The target was a sigma-70 family RNA polymerase sigma factor from Corynebacterium.

Target sequence: MTWDEERECVRRAKSGDGEAFGALWKCAEKKVWAVCLGITSNRSDAEEAIAEAMCKSWQGLDRFLEKSRFSTWLCQIASNICKNKVSRRREFPDSETGTDLASNTTDIGDRVADTQAVRWAVSQLSDEFREAIVLREVGGLAYKEIAIQQGVNIQTVKTRIFRARKALQDLLGGDDATGANTPVPVS

Starting minibinder: MSSKKLSRFELAELYLNLAIAQMVERIFEERAAENGDDDDDESSKKRKKYASFVEKLEKLYKKYASQ

In silico complex, binder last:
């Protein structure tokens, strides 16, 4: 969807056209889902964040200033929801399940096992580093937009992204990153 | 081939993993370029192994993203 097509869909959605809002959401959904999953490292929390983000974005659509793509704005809404869920899980932990990597079945064979290493590596990052790198690499947010989202200056964002990239390079570039099973992190 | 589809969660997971894996691959490639042609055998093997892993993720994503 081009920016001009998006602006027209936004105009219609602001006028109450639910089909126009549905089209905007459909174009952004995969990215917003991936951002939620990356930040929360938990499928249940990501599913809840998606539902809440859809509801909040519809309710708050008049406040969308259209200074960014619609997907960027959705990722900002979703990230705030995810941040609250991550904070709540830290305060009231039920178990050592910071990720949902427990599947030992090979429903997609070795393909599923291969993708678990990346999800595990992302889950090892501190909350602020994980949010920053996910918003940058998955959400496509500019450093300025991430700085606004995290309430810090741009230099802090640059440092967080640099450290997150180095940590991920170390975690995924080691010999253990080639294994089918990535170890659960030591608490 | 049967038209096997992924759930929206599984597709989003694949998209997330591909985006991160591709970013890490770019870092490995940038380091190799800075070292020129004098990369040692172990670094070259690790980089090639990781590129193979990224290629697997790309193929999976292309297979399922059109569902």
């Amino acid at each position: 969807m081009t920016w001009d097509e998006e602006r027209e869909c936004v105009r219609r959605a602001k006028s109450g056209d639910g089909e126009a809002f549905g089209a905007l959401w459909k174009c952004a959904e995969k990215k917003v889902w991936a951002v939620c999953l990356g930040i929360t490292s938990n499928r249940s929390d990501a599913e809840e964040a998606i539902a809440e983000a859809m509801c909040k974005s519809w309710q708050g659509l008049d406040r969308f200033l259209e200074k960014s793509r619609f997907s960027t704005w959705l990722c900002q809404i979703a990230s705030n929801i995810c941040k609250n869920k991550v904070s709540r899980r830290r305060e009231f932990p039920d178990s050592e399940t910071g990720t949902d990597l427990a599947s030992n079945t090979t429903d997609i064979g070795d393909r599923v096992a291969d993708t678990q290493a990346v999800r595990w590596a992302v889950s090892q990052l501190s909350d602020e580093f994980r949010e920053a790198i996910v918003l940058r690499e998955v959400g496509g947010l500019a450093y300025k937009e991430i700085a606004i989202q995290q309430g810090v200056n741009i230099q802090t964002v640059k440092t967080r992204i640099f450290r997150a990239r180095k940590a991920l390079q170390d975690l995924l570039g080691g010999d253990d990153a080639t294994g089918a099973n990535t170890p659960v992190p030591v608490s | 081939m049967s038209s096997k589809k992924l759930s929206r969660f599984e597709l989003a997971e694949l998209y997330l993993n591909l985006a991160i894996a591709q970013m890490v691959e770019r870092i490995f490639e940038e380091r190799a370029a800075e070292n020129g042609d004098d990369d040692d055998d172990e670094s070259s093997k690790k980089r090639k192994k990781y590129a193979s892993f990224v290629e697997k993720l790309e193929k999976l994503y292309k297979k399922y993203a059109s569902q």

Nothing was measured in a lab: every structure was computed, and every effect was judged from those predictions.

The first design changed the binder's glutamate 13 to glutamine and valine 24 to tyrosine, and the pair was predicted to strongly disfavor binding. In the starting design, our template, Glu13 formed a salt bridge with the target's Arg119, while Val24 sat against the target's Leu168 and Leu172. The mutant could not be placed with confidence, so we had no new contacts to read. Either the lost charge or the bulky ring could have been responsible.

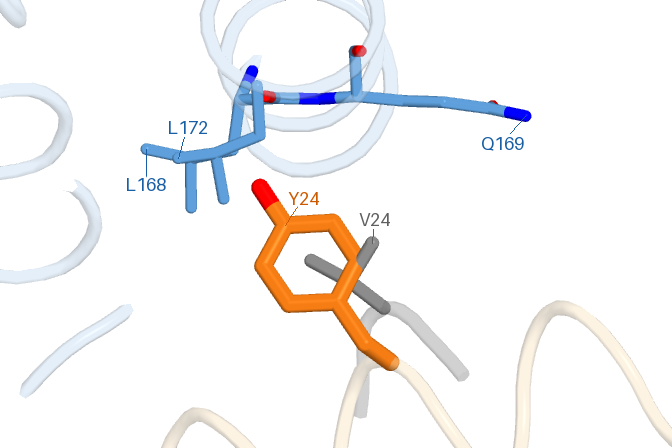
Valine 24 to tyrosine near the target's Leu168, Gln169 and Leu172, with the old side chain in gray, the new one in orange and target residues in blue. The close-ups each come from a single predicted structure, whose polar contacts are dashed; the text goes by what most predictions agree on, which may be fewer bonds.

Next came leucine 16 to threonine with isoleucine 27 to threonine. Against the template, predicted binding was far weaker. Leu16 had covered the target's Ala34, Leu37 and Gly38, whereas Thr16 only made a hydrogen bond to the Ala34 backbone. Thr27 merely grazed the target's Arg165 and Gln169, where isoleucine had rested. Both sites lay on the binder's first helix, and small polar groups probably left too much surface uncovered.

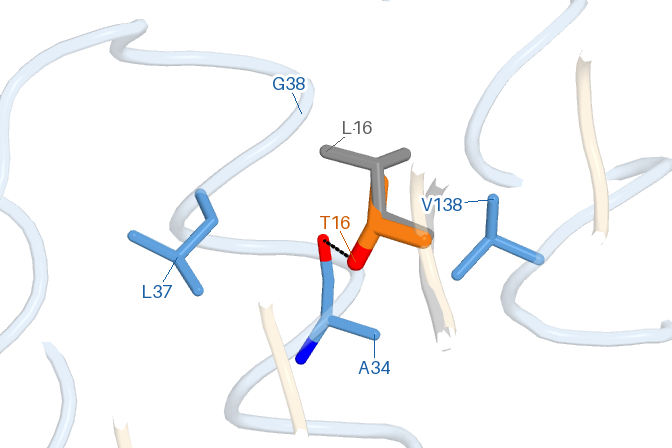
Leucine 16 to threonine, with the target's Ala34, Leu37, Gly38 and Val138.

When we put in alanine 19 to asparagine and methionine 23 to isoleucine, predicted affinity fell. Ala19 had nestled against the target's Val138, which asparagine hardly reached. Met23 had spanned the target's Ile133, Glu137, Arg165 and Leu168, and isoleucine kept only Glu137 and Arg165. A shorter, branched side chain may have been unable to reach the hydrophobic partners, though the two mutations were not separated.

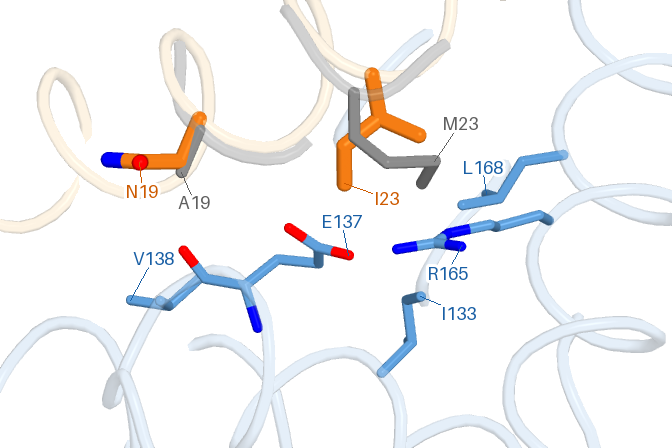
Methionine 23 to isoleucine and alanine 19 to asparagine, with the target's Ile133, Glu137, Val138, Arg165 and Leu168.

The phenylalanine 28 to tryptophan variant was affinity-neutral in the prediction. Both rings lay against the target's Gln169 and Gly173. The larger one fitted but found no new partner, while the binder's Val24 and Ile27 each lost a contact nearby. We kept the template.

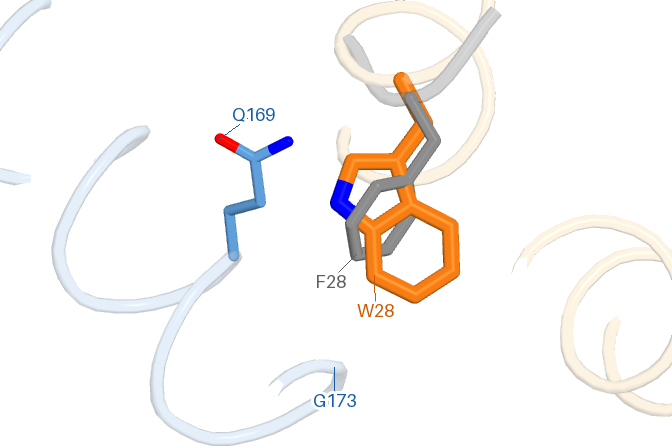
Phenylalanine 28 to tryptophan, with the target's Gln169 and Gly173.

Leucine 16 to phenylalanine together with arginine 31 to alanine was predicted to disfavor binding. Phe16 gave up the target's Leu37 but reached Arg119, Val122 and Val138. Ala31 lost arginine's faint touch on the target's Gln169, and the binder's Asn17 lost its hydrogen bond to the backbone of the target's Thr115. So a residue could gain partners while the design as a whole lost ground.

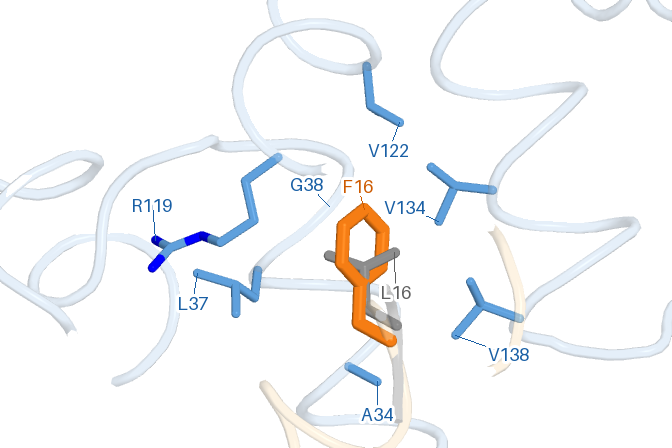
Leucine 16 to phenylalanine, with the target's Ala34, Leu37, Gly38, Arg119, Val122, Val134 and Val138.

Glutamate 30 to aspartate, compared with the template, came out equivalent in predicted binding. Neither side chain held a steady contact with the target, so shortening it presumably cost nothing.

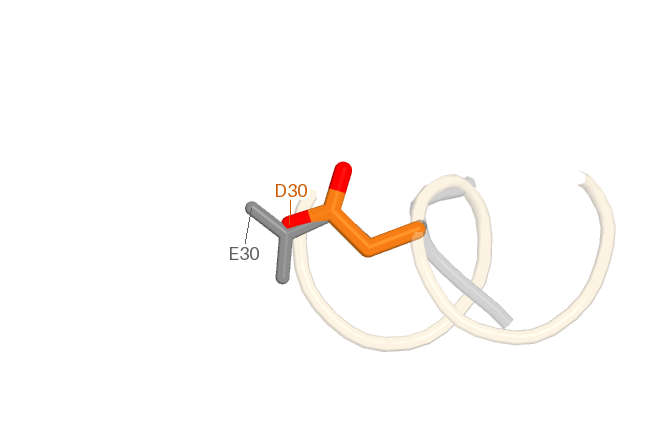
Glutamate 30 to aspartate, with no target residue near enough to draw.

With leucine 16 to tyrosine and arginine 31 to lysine in the binder, predicted affinity rose. Tyr16 kept all of leucine's partners on the target, Ala34, Leu37 and Gly38, and added Arg119 and Val138. Lys31 settled against the target's Gln169. The pose shifted too: the binder's Asn17 now hydrogen-bonded to the target's Arg119 instead of Thr115, and Ile20 leaned on that same arginine.

A ring with a polar tip plausibly suited this mix of hydrophobic and charged surface. But the phenylalanine design had also differed at position 31, so we could not credit the hydroxyl, or either mutation alone. This design became the template.

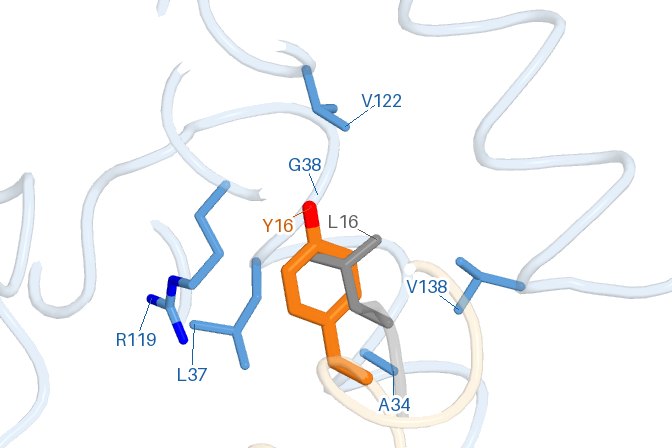
Leucine 16 to tyrosine, with the target's Ala34, Leu37, Gly38, Arg119, Val122 and Val138.

On that template, phenylalanine 28 to isoleucine was a strongly affinity-reducing change in the model. The ring had covered the target's Gln169, Leu172 and Gly173, and isoleucine touched only Gly173. The binder's Asn17 and Ile20 also let go of the target's Arg119. Hydrophobicity alone was apparently not enough here, and the site seemed to need a broad, flat side chain.

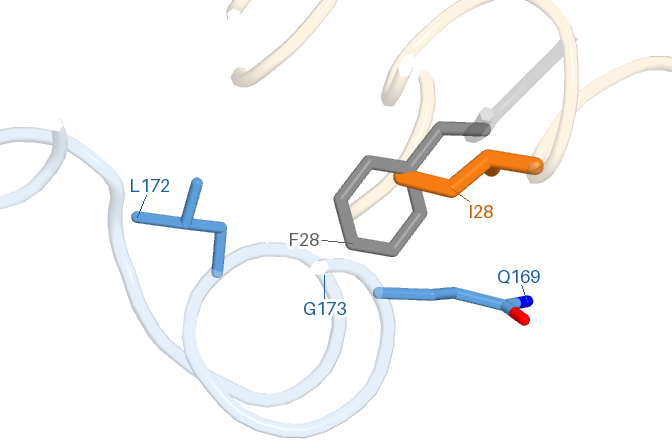
Phenylalanine 28 to isoleucine, with the target's Gln169, Leu172 and Gly173.

Leucine 14 to methionine with isoleucine 27 to arginine was predicted to weigh heavily against binding. Position 14 had no steady target contact either way. Arg27 gained a hydrogen bond to the target's Gln169, but lost isoleucine's contact with Leu168 and brought a positive charge beside Arg165. That made position 27 the likelier cause, and agreed with the threonine design in suggesting a need for nonpolar bulk.

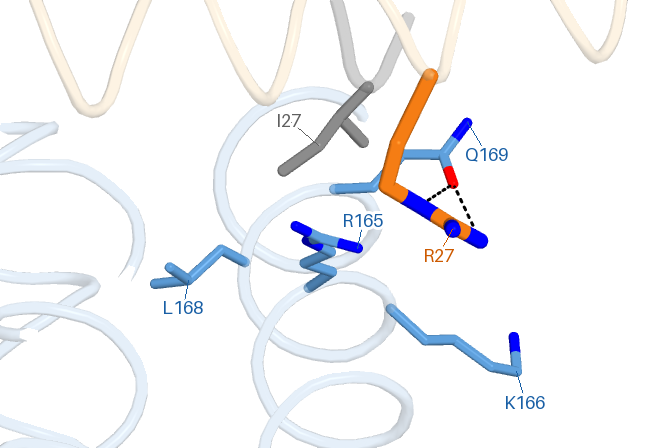
Isoleucine 27 to arginine, with the target's Arg165, Lys166, Leu168 and Gln169.

Then came tyrosine 16 to arginine with asparagine 17 to aspartate, for which predicted binding was far weaker than the template's. Asp17 turned a hydrogen bond with the target's Arg119 into a salt bridge. Arg16, however, kept only Ala34 and Leu37 among tyrosine's partners and placed like charge near Arg119, and the binder's Glu13 lost its own bridge to that residue. Repulsion and poorer packing probably outweighed the new charge pair.

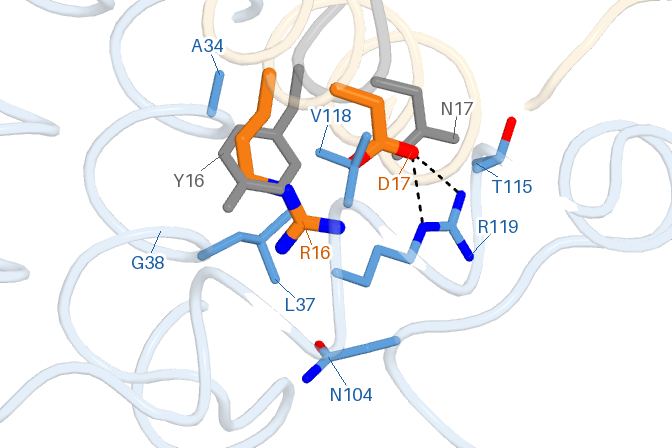
Tyrosine 16 to arginine and asparagine 17 to aspartate, with the target's Ala34, Leu37, Gly38, Asn104, Thr115, Val118 and Arg119.

When phenylalanine 28 to tryptophan went into the template carrying Tyr16 and Lys31, predicted affinity rose. Trp28 lay on the target's Gln169 and Gly173 and actually dropped phenylalanine's contact with Leu172, so the contacts did not explain the gain. The same mutation had been neutral earlier, and perhaps the shifted pose suited the larger ring. We carried it forward in the template.

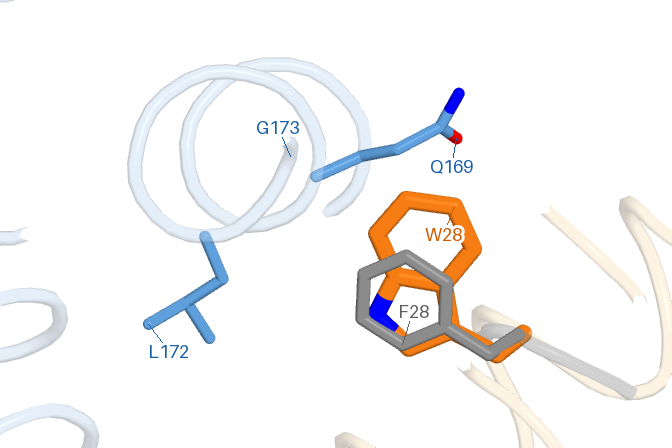
Phenylalanine 28 to tryptophan, with the target's Gln169, Leu172 and Gly173.

The arginine 8 to alanine variant was computed to be affinity-neutral. It removed a salt bridge to the target's Glu29, which alanine scarcely touched. That pair sat at one end of the interface, where exposure to water may have made it worth little. The template kept its arginine.

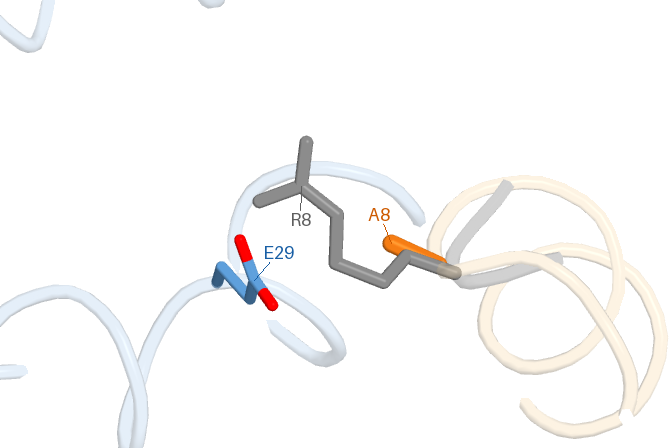
Arginine 8 to alanine, with the target's Glu29.

Arginine 26 to tyrosine was predicted to disfavor binding sharply. The salt bridge to the target's Glu137 vanished, and tyrosine found no stable partner. The changes spread, with the binder's Met23 leaving the target's Leu168, and Asn17 and Ile20 leaving Arg119. The ring may have unsettled the helix while offering nothing in return.

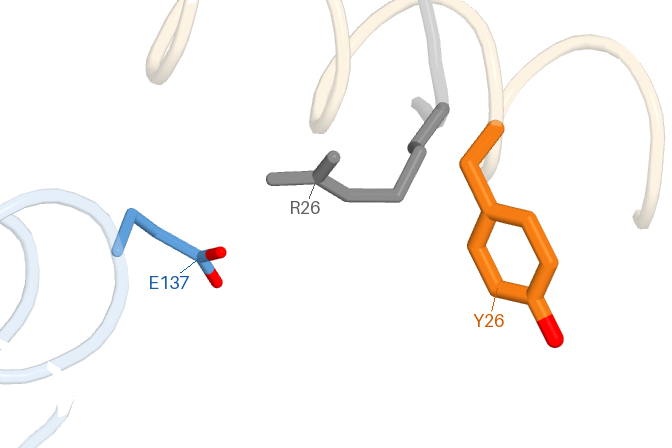
Arginine 26 to tyrosine, with the target's Glu137.

Glutamate 30 to aspartate, set against this newer template, was equivalent in predicted binding. By now the binder's Glu30 formed a salt bridge with the target's Arg165, and aspartate preserved it. Either length of acid seemed to serve, and glutamate stayed.

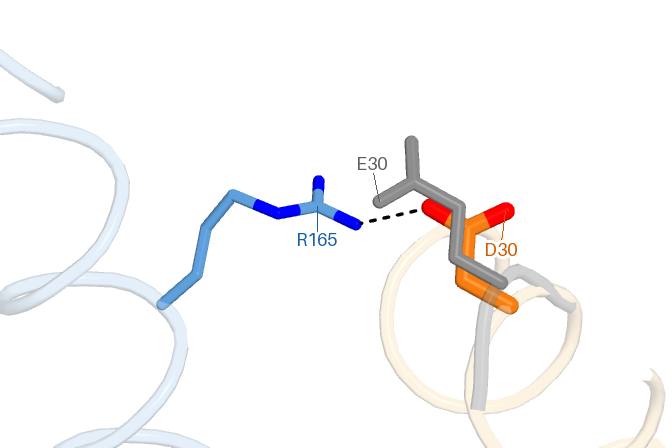
Glutamate 30 to aspartate, with the target's Arg165.

When we introduced arginine 26 to serine and alanine 32 to serine, predicted affinity held. Position 32 made no lasting contact with the target. Ser26 gave up the bridge to the target's Glu137 but formed hydrogen bonds with Arg165, one involving backbone. So the bridge was replaceable, and tyrosine's cost more likely came from its bulk or its lack of a substitute contact. The template was unchanged.

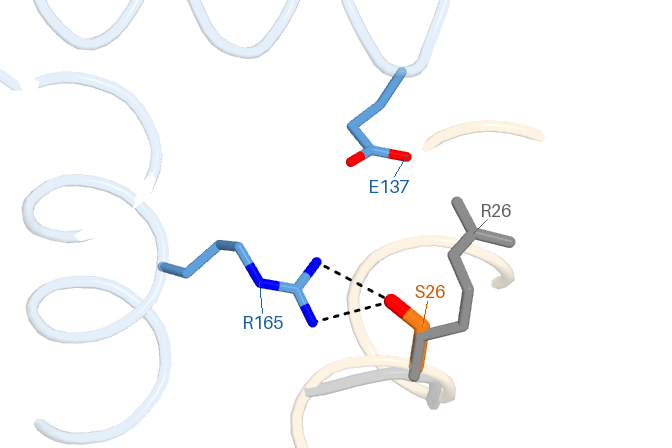
Arginine 26 to serine, with the target's Glu137 and Arg165.

The variant with asparagine 17 to aspartate and alanine 19 to lysine was affinity-neutral by prediction. Asp17 formed a salt bridge with the target's Arg119, while the binder's Glu13 and Ile20 stopped packing against it. Lys19 kept alanine's contact with the target's Val138, probably through its hydrocarbon stem, so this position had room for a long side chain. Neither mutation was kept.

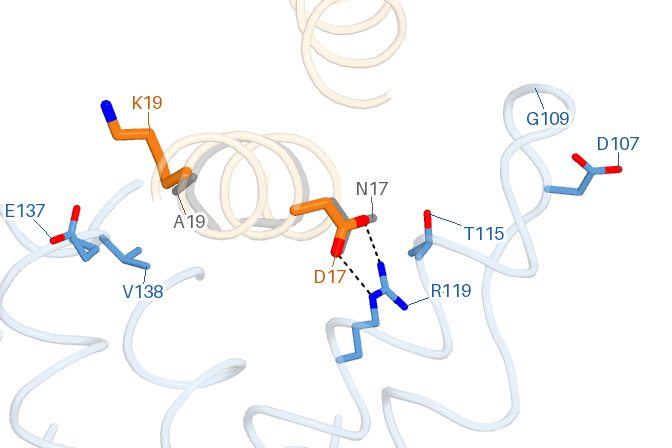
Asparagine 17 to aspartate and alanine 19 to lysine, with the target's Asp107, Gly109, Thr115, Arg119, Glu137 and Val138.

Asparagine 17 to aspartate on its own had a neutral influence on predicted binding. Again a salt bridge replaced the hydrogen bond to the target's Arg119, and again the binder's Glu13 and Ile20 lost their packing there, perhaps cancelling any benefit. This pointed to Arg16 as the cause of the earlier large loss, although the template had since gained Trp28.

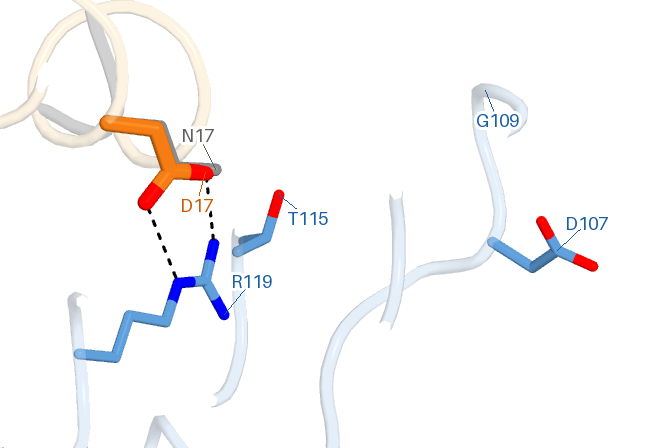
Asparagine 17 to aspartate, with the target's Asp107, Gly109, Thr115 and Arg119.

The best design overall therefore carried leucine 16 to tyrosine, phenylalanine 28 to tryptophan and arginine 31 to lysine. It was predicted to bind far better than the start, with a confidently modelled interface.

Final sequence: MSSKKLSRFELAELYYNLAIAQMVERIWEEKAAENGDDDDDESSKKRKKYASFVEKLEKLYKKYASQ

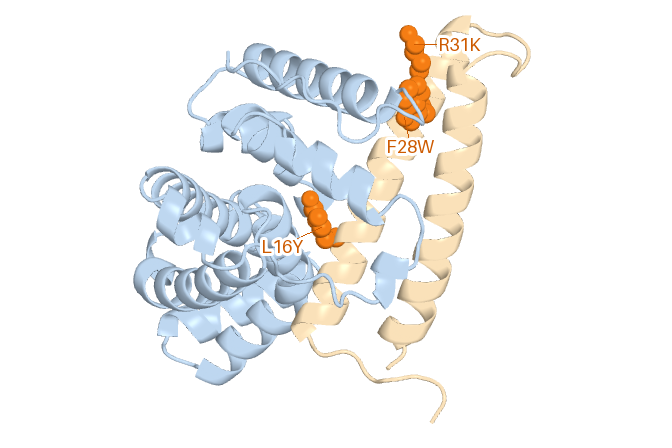
The final complex, with the target in pale blue, the binder in pale orange and the side chains that differ from the start as orange spheres.

So what did this target want? The predictions favored a first helix with large, largely nonpolar side chains along its contact face. That meant tyrosine at 16 over the target's Ala34, Leu37, Gly38 and Val138, and an aromatic ring at 28, ideally tryptophan, over Gln169 and Gly173. Between them, the binder's Ile20, Met23, Val24 and Ile27 covered the target's Val118, Ile133, Leu168 and Leu172, although none of the four was tested alone. The second helix, never mutated, added Phe53 against the target's stretch from Val112 to Val118.

Around that core, the predictions favored polar partners for the target's charges: Glu13 and either asparagine or aspartate at 17 for Arg119, an acid at 30 for Arg165, and arginine or serine at 26. Lysine at 31, against the target's Gln169, came with the tyrosine, while positions 8 and 19 tolerated some change. They disfavored isoleucine at 28, tyrosine at 26, and designs that put threonine or arginine at 16 or 27, isoleucine at 23 or tyrosine at 24. Above all, they argued against trading close packing for a new hydrogen bond, or placing positive charge right beside the target's arginines.